# Design review: a minibinder for a Fusarium AA1-like protein

The target was an AA1-like domain-containing protein from Fusarium.

Target sequence: MFVPLLLLNFLLPSTLAAPHLKARDCQVKELPVSLTDAYIDGNNKNNVSFRVYSEDTETRCPPLNQDPQKNTAKPFTSKNVYACTDPSVTFSFNGDDGQLRIWINNDKGSFGGSVTITNPSSEVISTTLKCQDA

Starting binder sequence: MTEEERKIERWADAYFAEQMRRLRIMKENAPDITPSREHIEKSVFANPNALREFAEENGFDLDGFKEALRERVKAAEPL

This is the structural model for those sequences.
């Protein structure tokens, strides 16, 4: 019966255990979100803007200073992921089919989901992001 | 290397590994997406309050911890 081999170290450096992060498993299985003010650029269909609301955050996606519709920022592509003003919220948008993928990575866990965006939209789009850690 | 510096390196290893694990799961679920180094950086630094609380709880310098995380982001390969 071995009670840990690390107690038998001879010439090895200190065996301090790596610090453990608090459990990063999702604290909840689902995270409800609402999207508002969705708008797709008529000149570059991958350029999208919207707002995200959840219990944990209220944020603009993308931030104004990174929005290619509002400044000289580079146009978006469907293969890239972009952060919102609250960087715990990220998204990817494919203008070909209107698929908006949204992720929230915070103290409660890592969540993801998608919706289809019709432009322009003043309606609230409600969806639920699912825990991705399970 | 000081005890504090050693602690910072171990926590930076653990914290960065967890963020990369989350990004790999995202890639598995959306294989047409290519997380960039910019996205890795934003993911690692997404929760500034969590980083500060980590440093306070474990008794090491927050700026040193952030710098250790930046080194790992810089060395990371795209997924």
């Amino acid at each position: 019966m071995f009670v840990p081999l690390l107690l038998l170290n001879f010439l090895l450096p200190s065996t301090l255990a790596a610090p453990h992060l608090k459990a990063r498993d999702c604290q909840v299985k689902e995270l409800p979100v609402s999207l508002t003010d969705a708008y797709i650029d008529g000149n570059n269909k991958n350029n999208v803007s919207f707002r995200v609301y959840s219990e944990d955050t209220e944020t603009r996606c993308p931030p104004l200073n990174q929005d290619p519709q509002k400044n000289t920022a580079k146009p978006f592509t469907s293969k890239n992921v972009y952060a919102c003003t609250d960087p715990s919220v990220t998204f990817s948008f494919n203008g070909d089919d209107g698929q908006l993928r949204i992720w929230i990575n915070n103290d409660k866990g890592s969540f993801g989901g998608s919706v289809t965006i019709t432009n322009p939209s003043s309606e609230v789009i409600s969806t639920t992001l699912k825990c991705q850690d399970a | 290397m000081t005890e504090e510096e050693r602690k910072i390196e171990r926590w930076a290893d653990a914290y960065f590994a967890e963020q990369m694990r989350r990004l790999r799961i995202m890639k598995e679920n959306a294989p047409d997406i290519t997380p960039s180094r910019e996205h890795i950086e934003k993911s690692v630094f997404a929760n500034p309050n969590a980083l500060r609380e980590f440093a306070e709880e474990n008794g090491f310098d927050l700026d040193g911890f952030k710098e250790a995380l930046r080194e790992r982001v810089k060395a990371a390969e795209p997924l």

Binding was never measured; every structure and outcome here is a computed prediction.

## Aspartate 32 to glutamine

For aspartate 32 to glutamine, the model expected binding to fall sharply. In the parent, meaning the best design so far, Asp32 sat in a binder loop and formed a salt bridge with target Arg101. The candidate could not be placed reliably on the target, plausibly because glutamine is polar but offers no negative charge. The parent was kept.

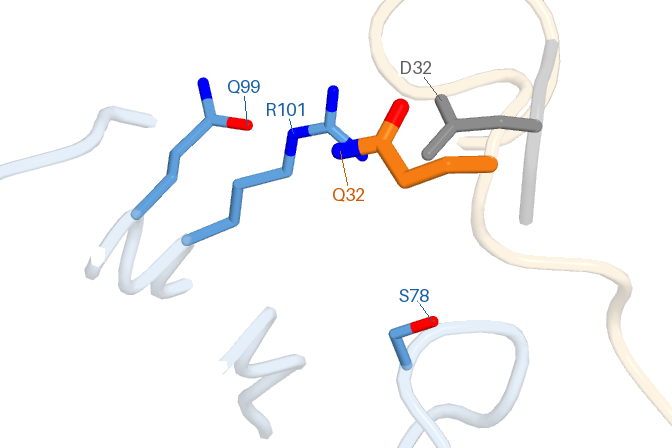
Aspartate 32 (gray) to glutamine (orange), overlaid on the parent's pose, with target Ser78, Gln99 and Arg101 in blue. These views use one predicted model apiece and draw its polar contacts as dashes; the description keeps to bonds found in a majority of the models.

## Phenylalanine 54 to isoleucine

With phenylalanine 54 changed to isoleucine, recognition of the target was predicted to improve greatly. Phe54, in helix 3, had rested against target Leu21, which isoleucine only grazed. Elsewhere, binder Arg21 and Arg22 gained hydrogen bonds to the backbone of target Arg24 and Ala23, respectively, and Arg22 no longer sat near the positive charge of Arg24. The smaller side chain may have let helix 1 settle more favorably. This candidate became the parent.

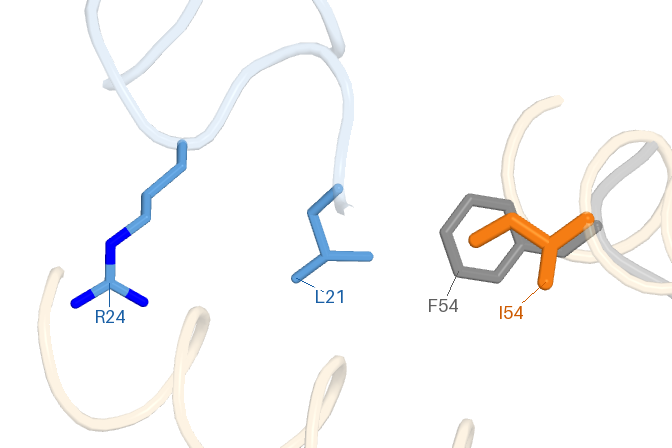
Phenylalanine 54 to isoleucine, with target Leu21 and Arg24.

## Alanine 30 to leucine and asparagine 47 to glycine

Per the model, alanine 30 to leucine with asparagine 47 to glycine probably impaired recognition severely. Both positions lay in binder loops. Ala30 had brushed target Arg101 and Trp103, while Asn47 had hydrogen-bonded to the backbone of target Asn105 and lain against Asn106. No dependable binding pose emerged. Crowding by leucine or a looser loop with glycine could each be responsible, and neither mutation was kept.

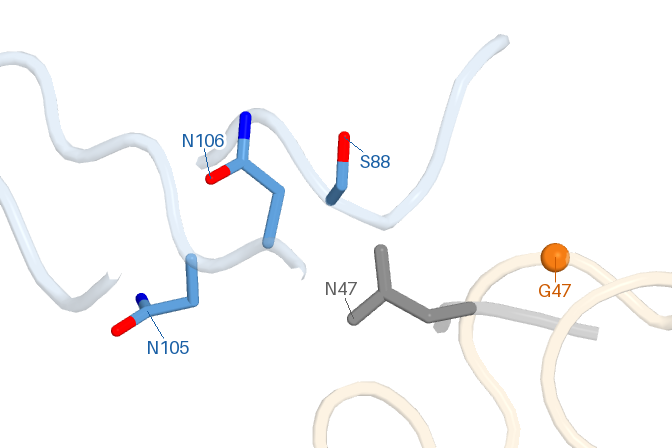
Asparagine 47 to glycine, overlaid on the parent's pose, with target Ser88, Asn105 and Asn106.

## Aspartate 32 to methionine

Applied to this binder, aspartate 32 to methionine was predicted to be highly detrimental to binding. Methionine could not replace the loop's salt bridge to target Arg101, and the model found no convincing placement for the candidate. As with glutamine, the missing charge seemed the likely cause. Asp32 stayed.

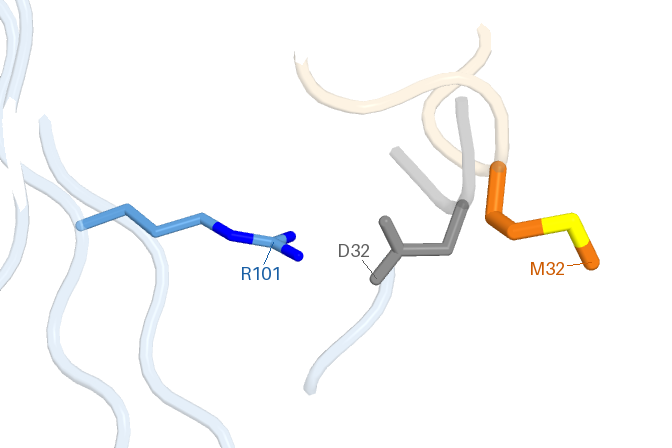
Aspartate 32 to methionine, overlaid on the parent's pose, with target Arg101.

## Arginines 21 and 22 to lysine

As for arginine 21 to lysine with arginine 22 to lysine, the candidate was predicted to bind far more loosely. In helix 1, Arg21 had formed a salt bridge with target Asp133 and a hydrogen bond to the backbone of target Arg24. Binder Arg22 had bonded to the target backbone at Ala23, Asn106 and Gly109.

The lysines preserved the charge, yet left the pose uncertain. This suggested a need for arginine's branched, hydrogen-bonding head at one or both positions. The parent stood.

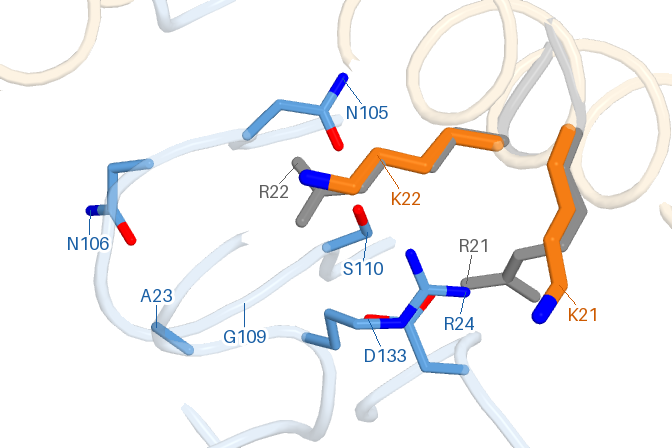
Arginines 21 and 22 to lysine, with target residues including Ala23, Arg24, Asn106, Gly109 and Asp133.

## Arginine 10 to alanine and alanine 50 to serine

For arginine 10 to alanine with alanine 50 to serine, the model expected binding to rise. Ala10, in helix 1, kept the contact that arginine had made with target Pro19. Ser50, in helix 3, lightly touched target Asp107, where alanine had lacked a steady partner. These small changes did not clearly explain the gain or show which mutation supplied it. Both were carried forward.

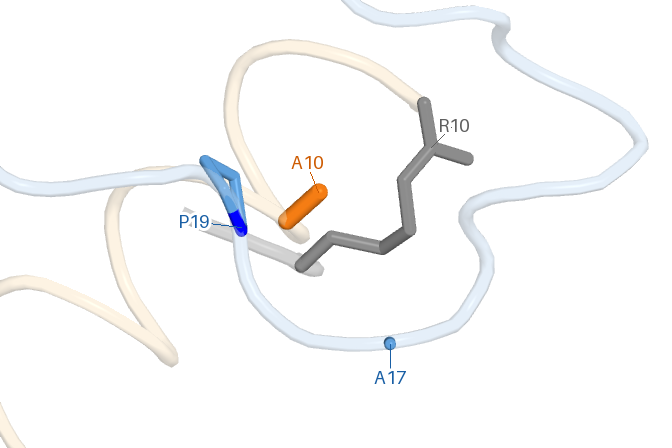
Arginine 10 to alanine, with target Ala17 and Pro19.

## Alanine 46 to tyrosine

With alanine 46 changed to tyrosine, recognition was predicted to deteriorate. Ala46, in helix 2, had nestled against target Pro87. Tyrosine reached Ser88 as well, but binder Asn47 lost its hydrogen bond to the backbone of target Asn105. The bulky ring may have displaced its neighbor, and the mutation was dropped.

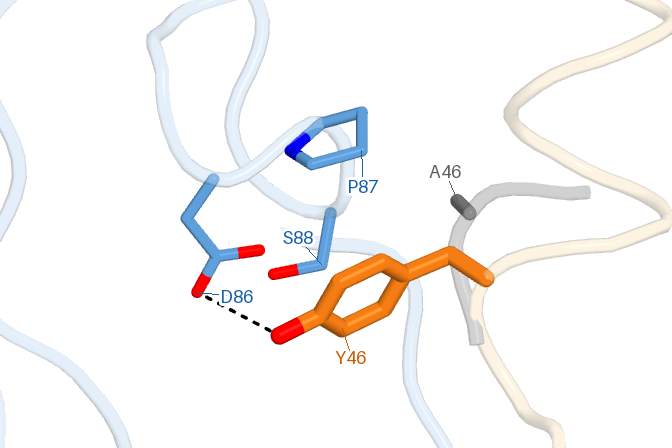
Alanine 46 to tyrosine, with target Asp86, Pro87 and Ser88.

## Serine 50 to arginine

Per the model, serine 50 to arginine probably weakened recognition greatly. Serine's light contact with target Asp107 gave way to a positive charge close to target Lys22. Repulsion between the two was a likely explanation. The parent retained Ser50.

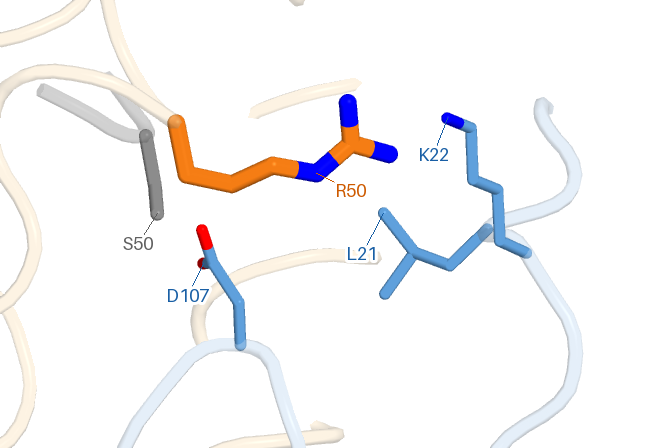
Serine 50 to arginine, with target Leu21, Lys22 and Asp107.

## Glutamate 57 to glutamine

In this binder, glutamate 57 to glutamine was predicted to be roughly neutral for binding. Neither residue held a steady target contact from this helix 3 position, which may be why removing the charge mattered little. The mutation was not adopted.

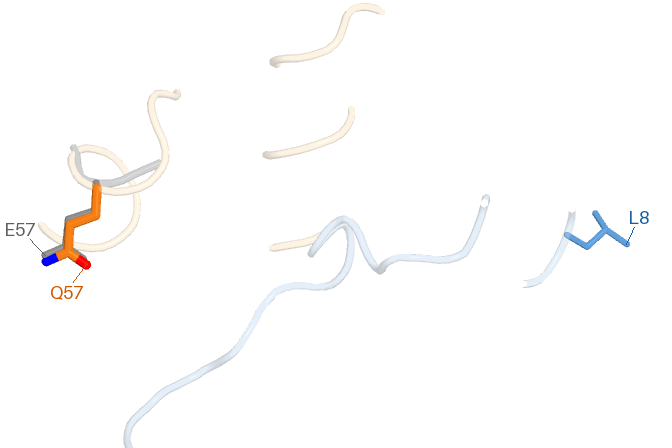
Glutamate 57 to glutamine, with target Leu8.

## Histidine 39 to isoleucine

As for histidine 39 to isoleucine, the candidate was predicted to bind much more tightly. His39, in helix 2, had leaned on target Val81, whereas isoleucine engaged both Val81 and Tyr82. A branched nonpolar side chain probably suited this hydrophobic patch better than a polar ring. The candidate became the parent.

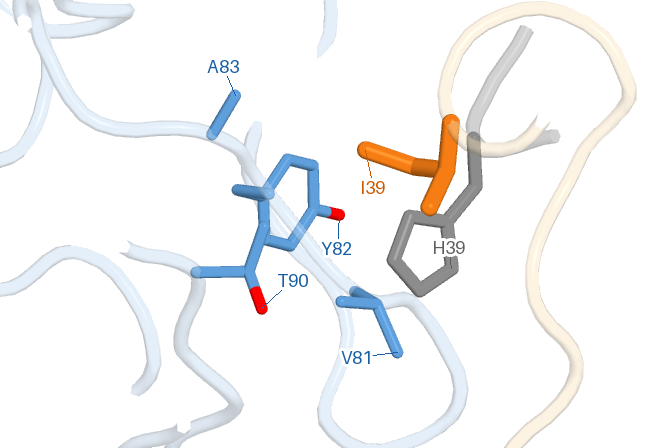
Histidine 39 to isoleucine, with target Val81, Tyr82, Ala83 and Thr90.

## Alanine 10 to leucine

For alanine 10 to leucine, the model expected binding to hold. Leucine maintained the helix 1 contact with target Pro19 and added one with Leu16, but the extra hydrophobic contact brought no evident benefit. Ala10 remained.

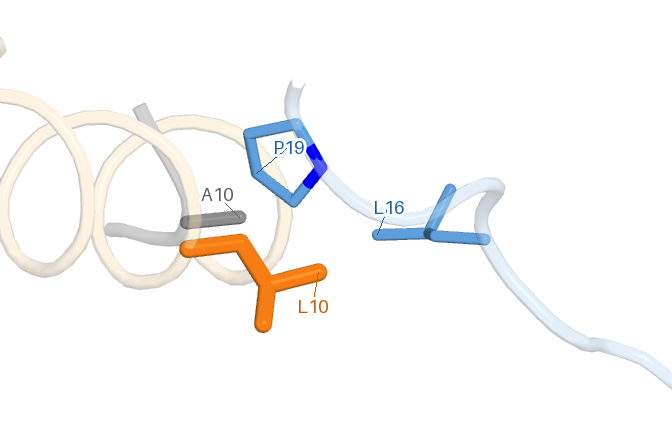
Alanine 10 to leucine, with target Leu16 and Pro19.

## Lysine 66 to alanine

With lysine 66 changed to alanine, recognition was predicted to continue essentially unaltered. This was consistent with a helix 4 position that had no stable target contact before or after. The parent was unchanged.

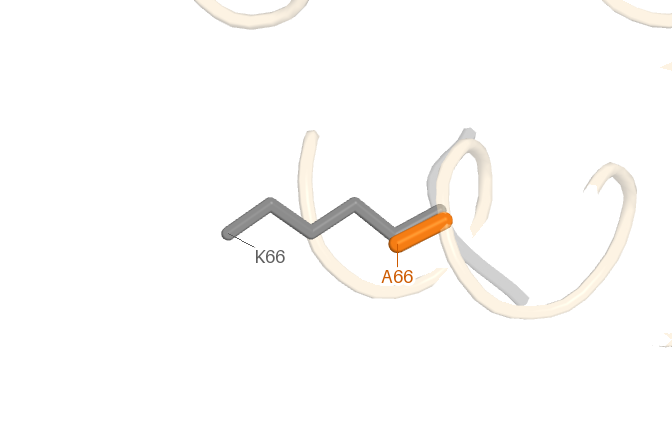
Lysine 66 to alanine, with no target residue near enough to draw.

## Arginine 21 to lysine

Per the model, arginine 21 to lysine probably left recognition intact. Lysine gave up the salt bridge to target Asp133 and the backbone bond to target Arg24, but also escaped the like charge of Arg24. Binder Ile25 gained contact with Asp133, so gains and losses may have balanced. This pointed to binder Arg22 as the more sensitive member of the earlier pair, although the parent had since changed. Arg21 was retained.

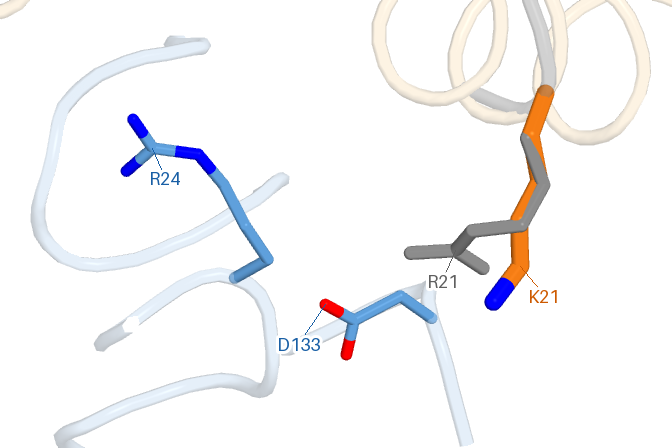
Arginine 21 to lysine, with target Arg24 and Asp133.

## Aspartate 32 to leucine

Applied to this parent, aspartate 32 to leucine was predicted to be very damaging to binding. Leucine resembles aspartate in shape but could not form the salt bridge with target Arg101, and the candidate had no reliable pose. The result strengthened the inference that charge mattered here. Asp32 stayed.

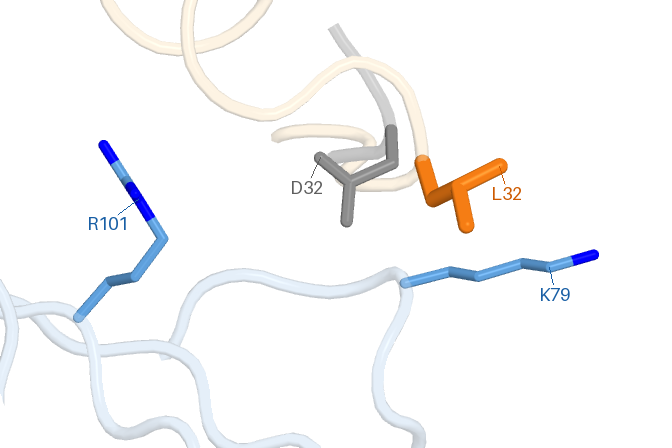
Aspartate 32 to leucine, overlaid on the parent's pose, with target Lys79 and Arg101.

## Serine 50 to valine

As for serine 50 to valine, the candidate was predicted to bind much like the parent. Valine made fuller contact with target Asp107 than serine had, and its tolerance suggested that the hydroxyl was dispensable. The mutation was not carried forward.

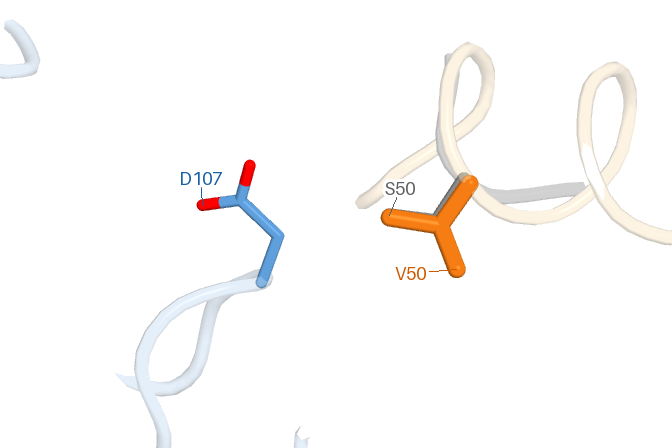
Serine 50 to valine, with target Asp107.

## Asparagine 47 to tyrosine

For asparagine 47 to tyrosine, the model expected binding to fall steeply. Tyrosine kept the loop's hydrogen bond to the backbone of target Asn105, added one to that of Asn106 and lay against both. Binder Ile39 also reached target Ala83.

However, binder Arg22 lost its backbone bond to target Gly109 and its close fit against Gly109 and Ser110, gaining a hydrogen bond to Ser110 instead. Disturbing Arg22 may have outweighed the added contacts. The parent was kept.

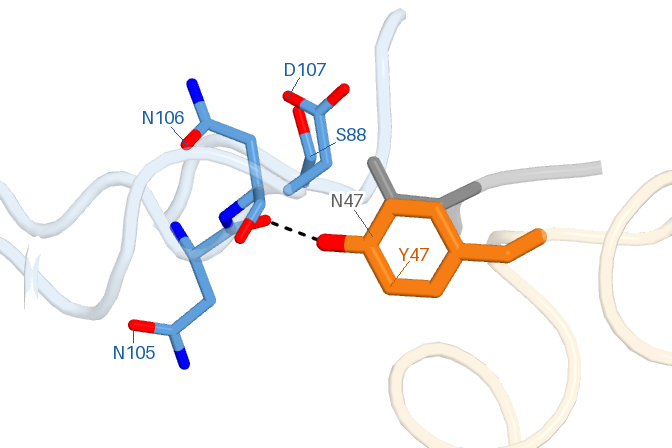
Asparagine 47 to tyrosine, with target Ser88, Asn105, Asn106 and Asp107.

## The design with Ala10, Ile39, Ser50 and Ile54

The best design overall combined arginine 10 to alanine, histidine 39 to isoleucine, alanine 50 to serine and phenylalanine 54 to isoleucine. It was predicted to bind far better than the starting binder, with a confidently modelled interface.

Final binder sequence: MTEEERKIEAWADAYFAEQMRRLRIMKENAPDITPSREIIEKSVFANPNSLREIAEENGFDLDGFKEALRERVKAAEPL

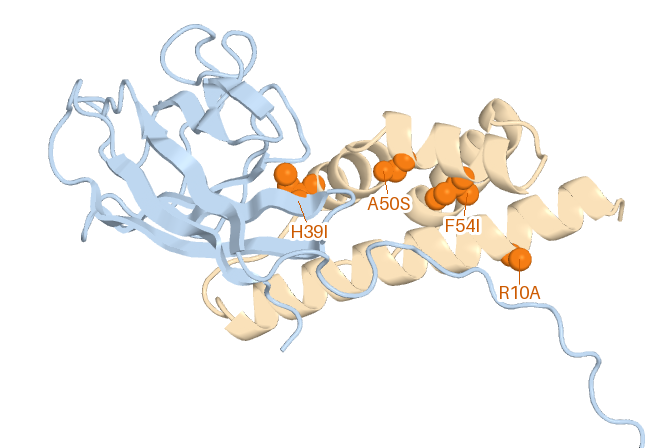
The whole final complex, with the target in pale blue, the binder in pale orange and side chains that differ from the start as orange spheres.

## What the predictions favored

The predictions favored aspartate at binder position 32, opposite target Arg101, and arginine at 22, bonding to the target backbone, although Arg22 was never mutated alone. They preferred isoleucine to histidine at 39, against target Val81 and Tyr82, and isoleucine to phenylalanine at 54, near target Leu21. Binder Ala46 and Asn47 suited target Pro87 and Asn105, respectively, while position 50 accepted a small serine or valine. Binder positions 10, 21, 57 and 66 tolerated the single mutations tried, though Glu57 did pair with target Lys22 in the final model.

The changes to avoid were an uncharged residue at 32, lysines at both 21 and 22, arginine at 50 near target Lys22, and tyrosine at 46 or 47, where new contacts came with disrupted hydrogen bonds nearby.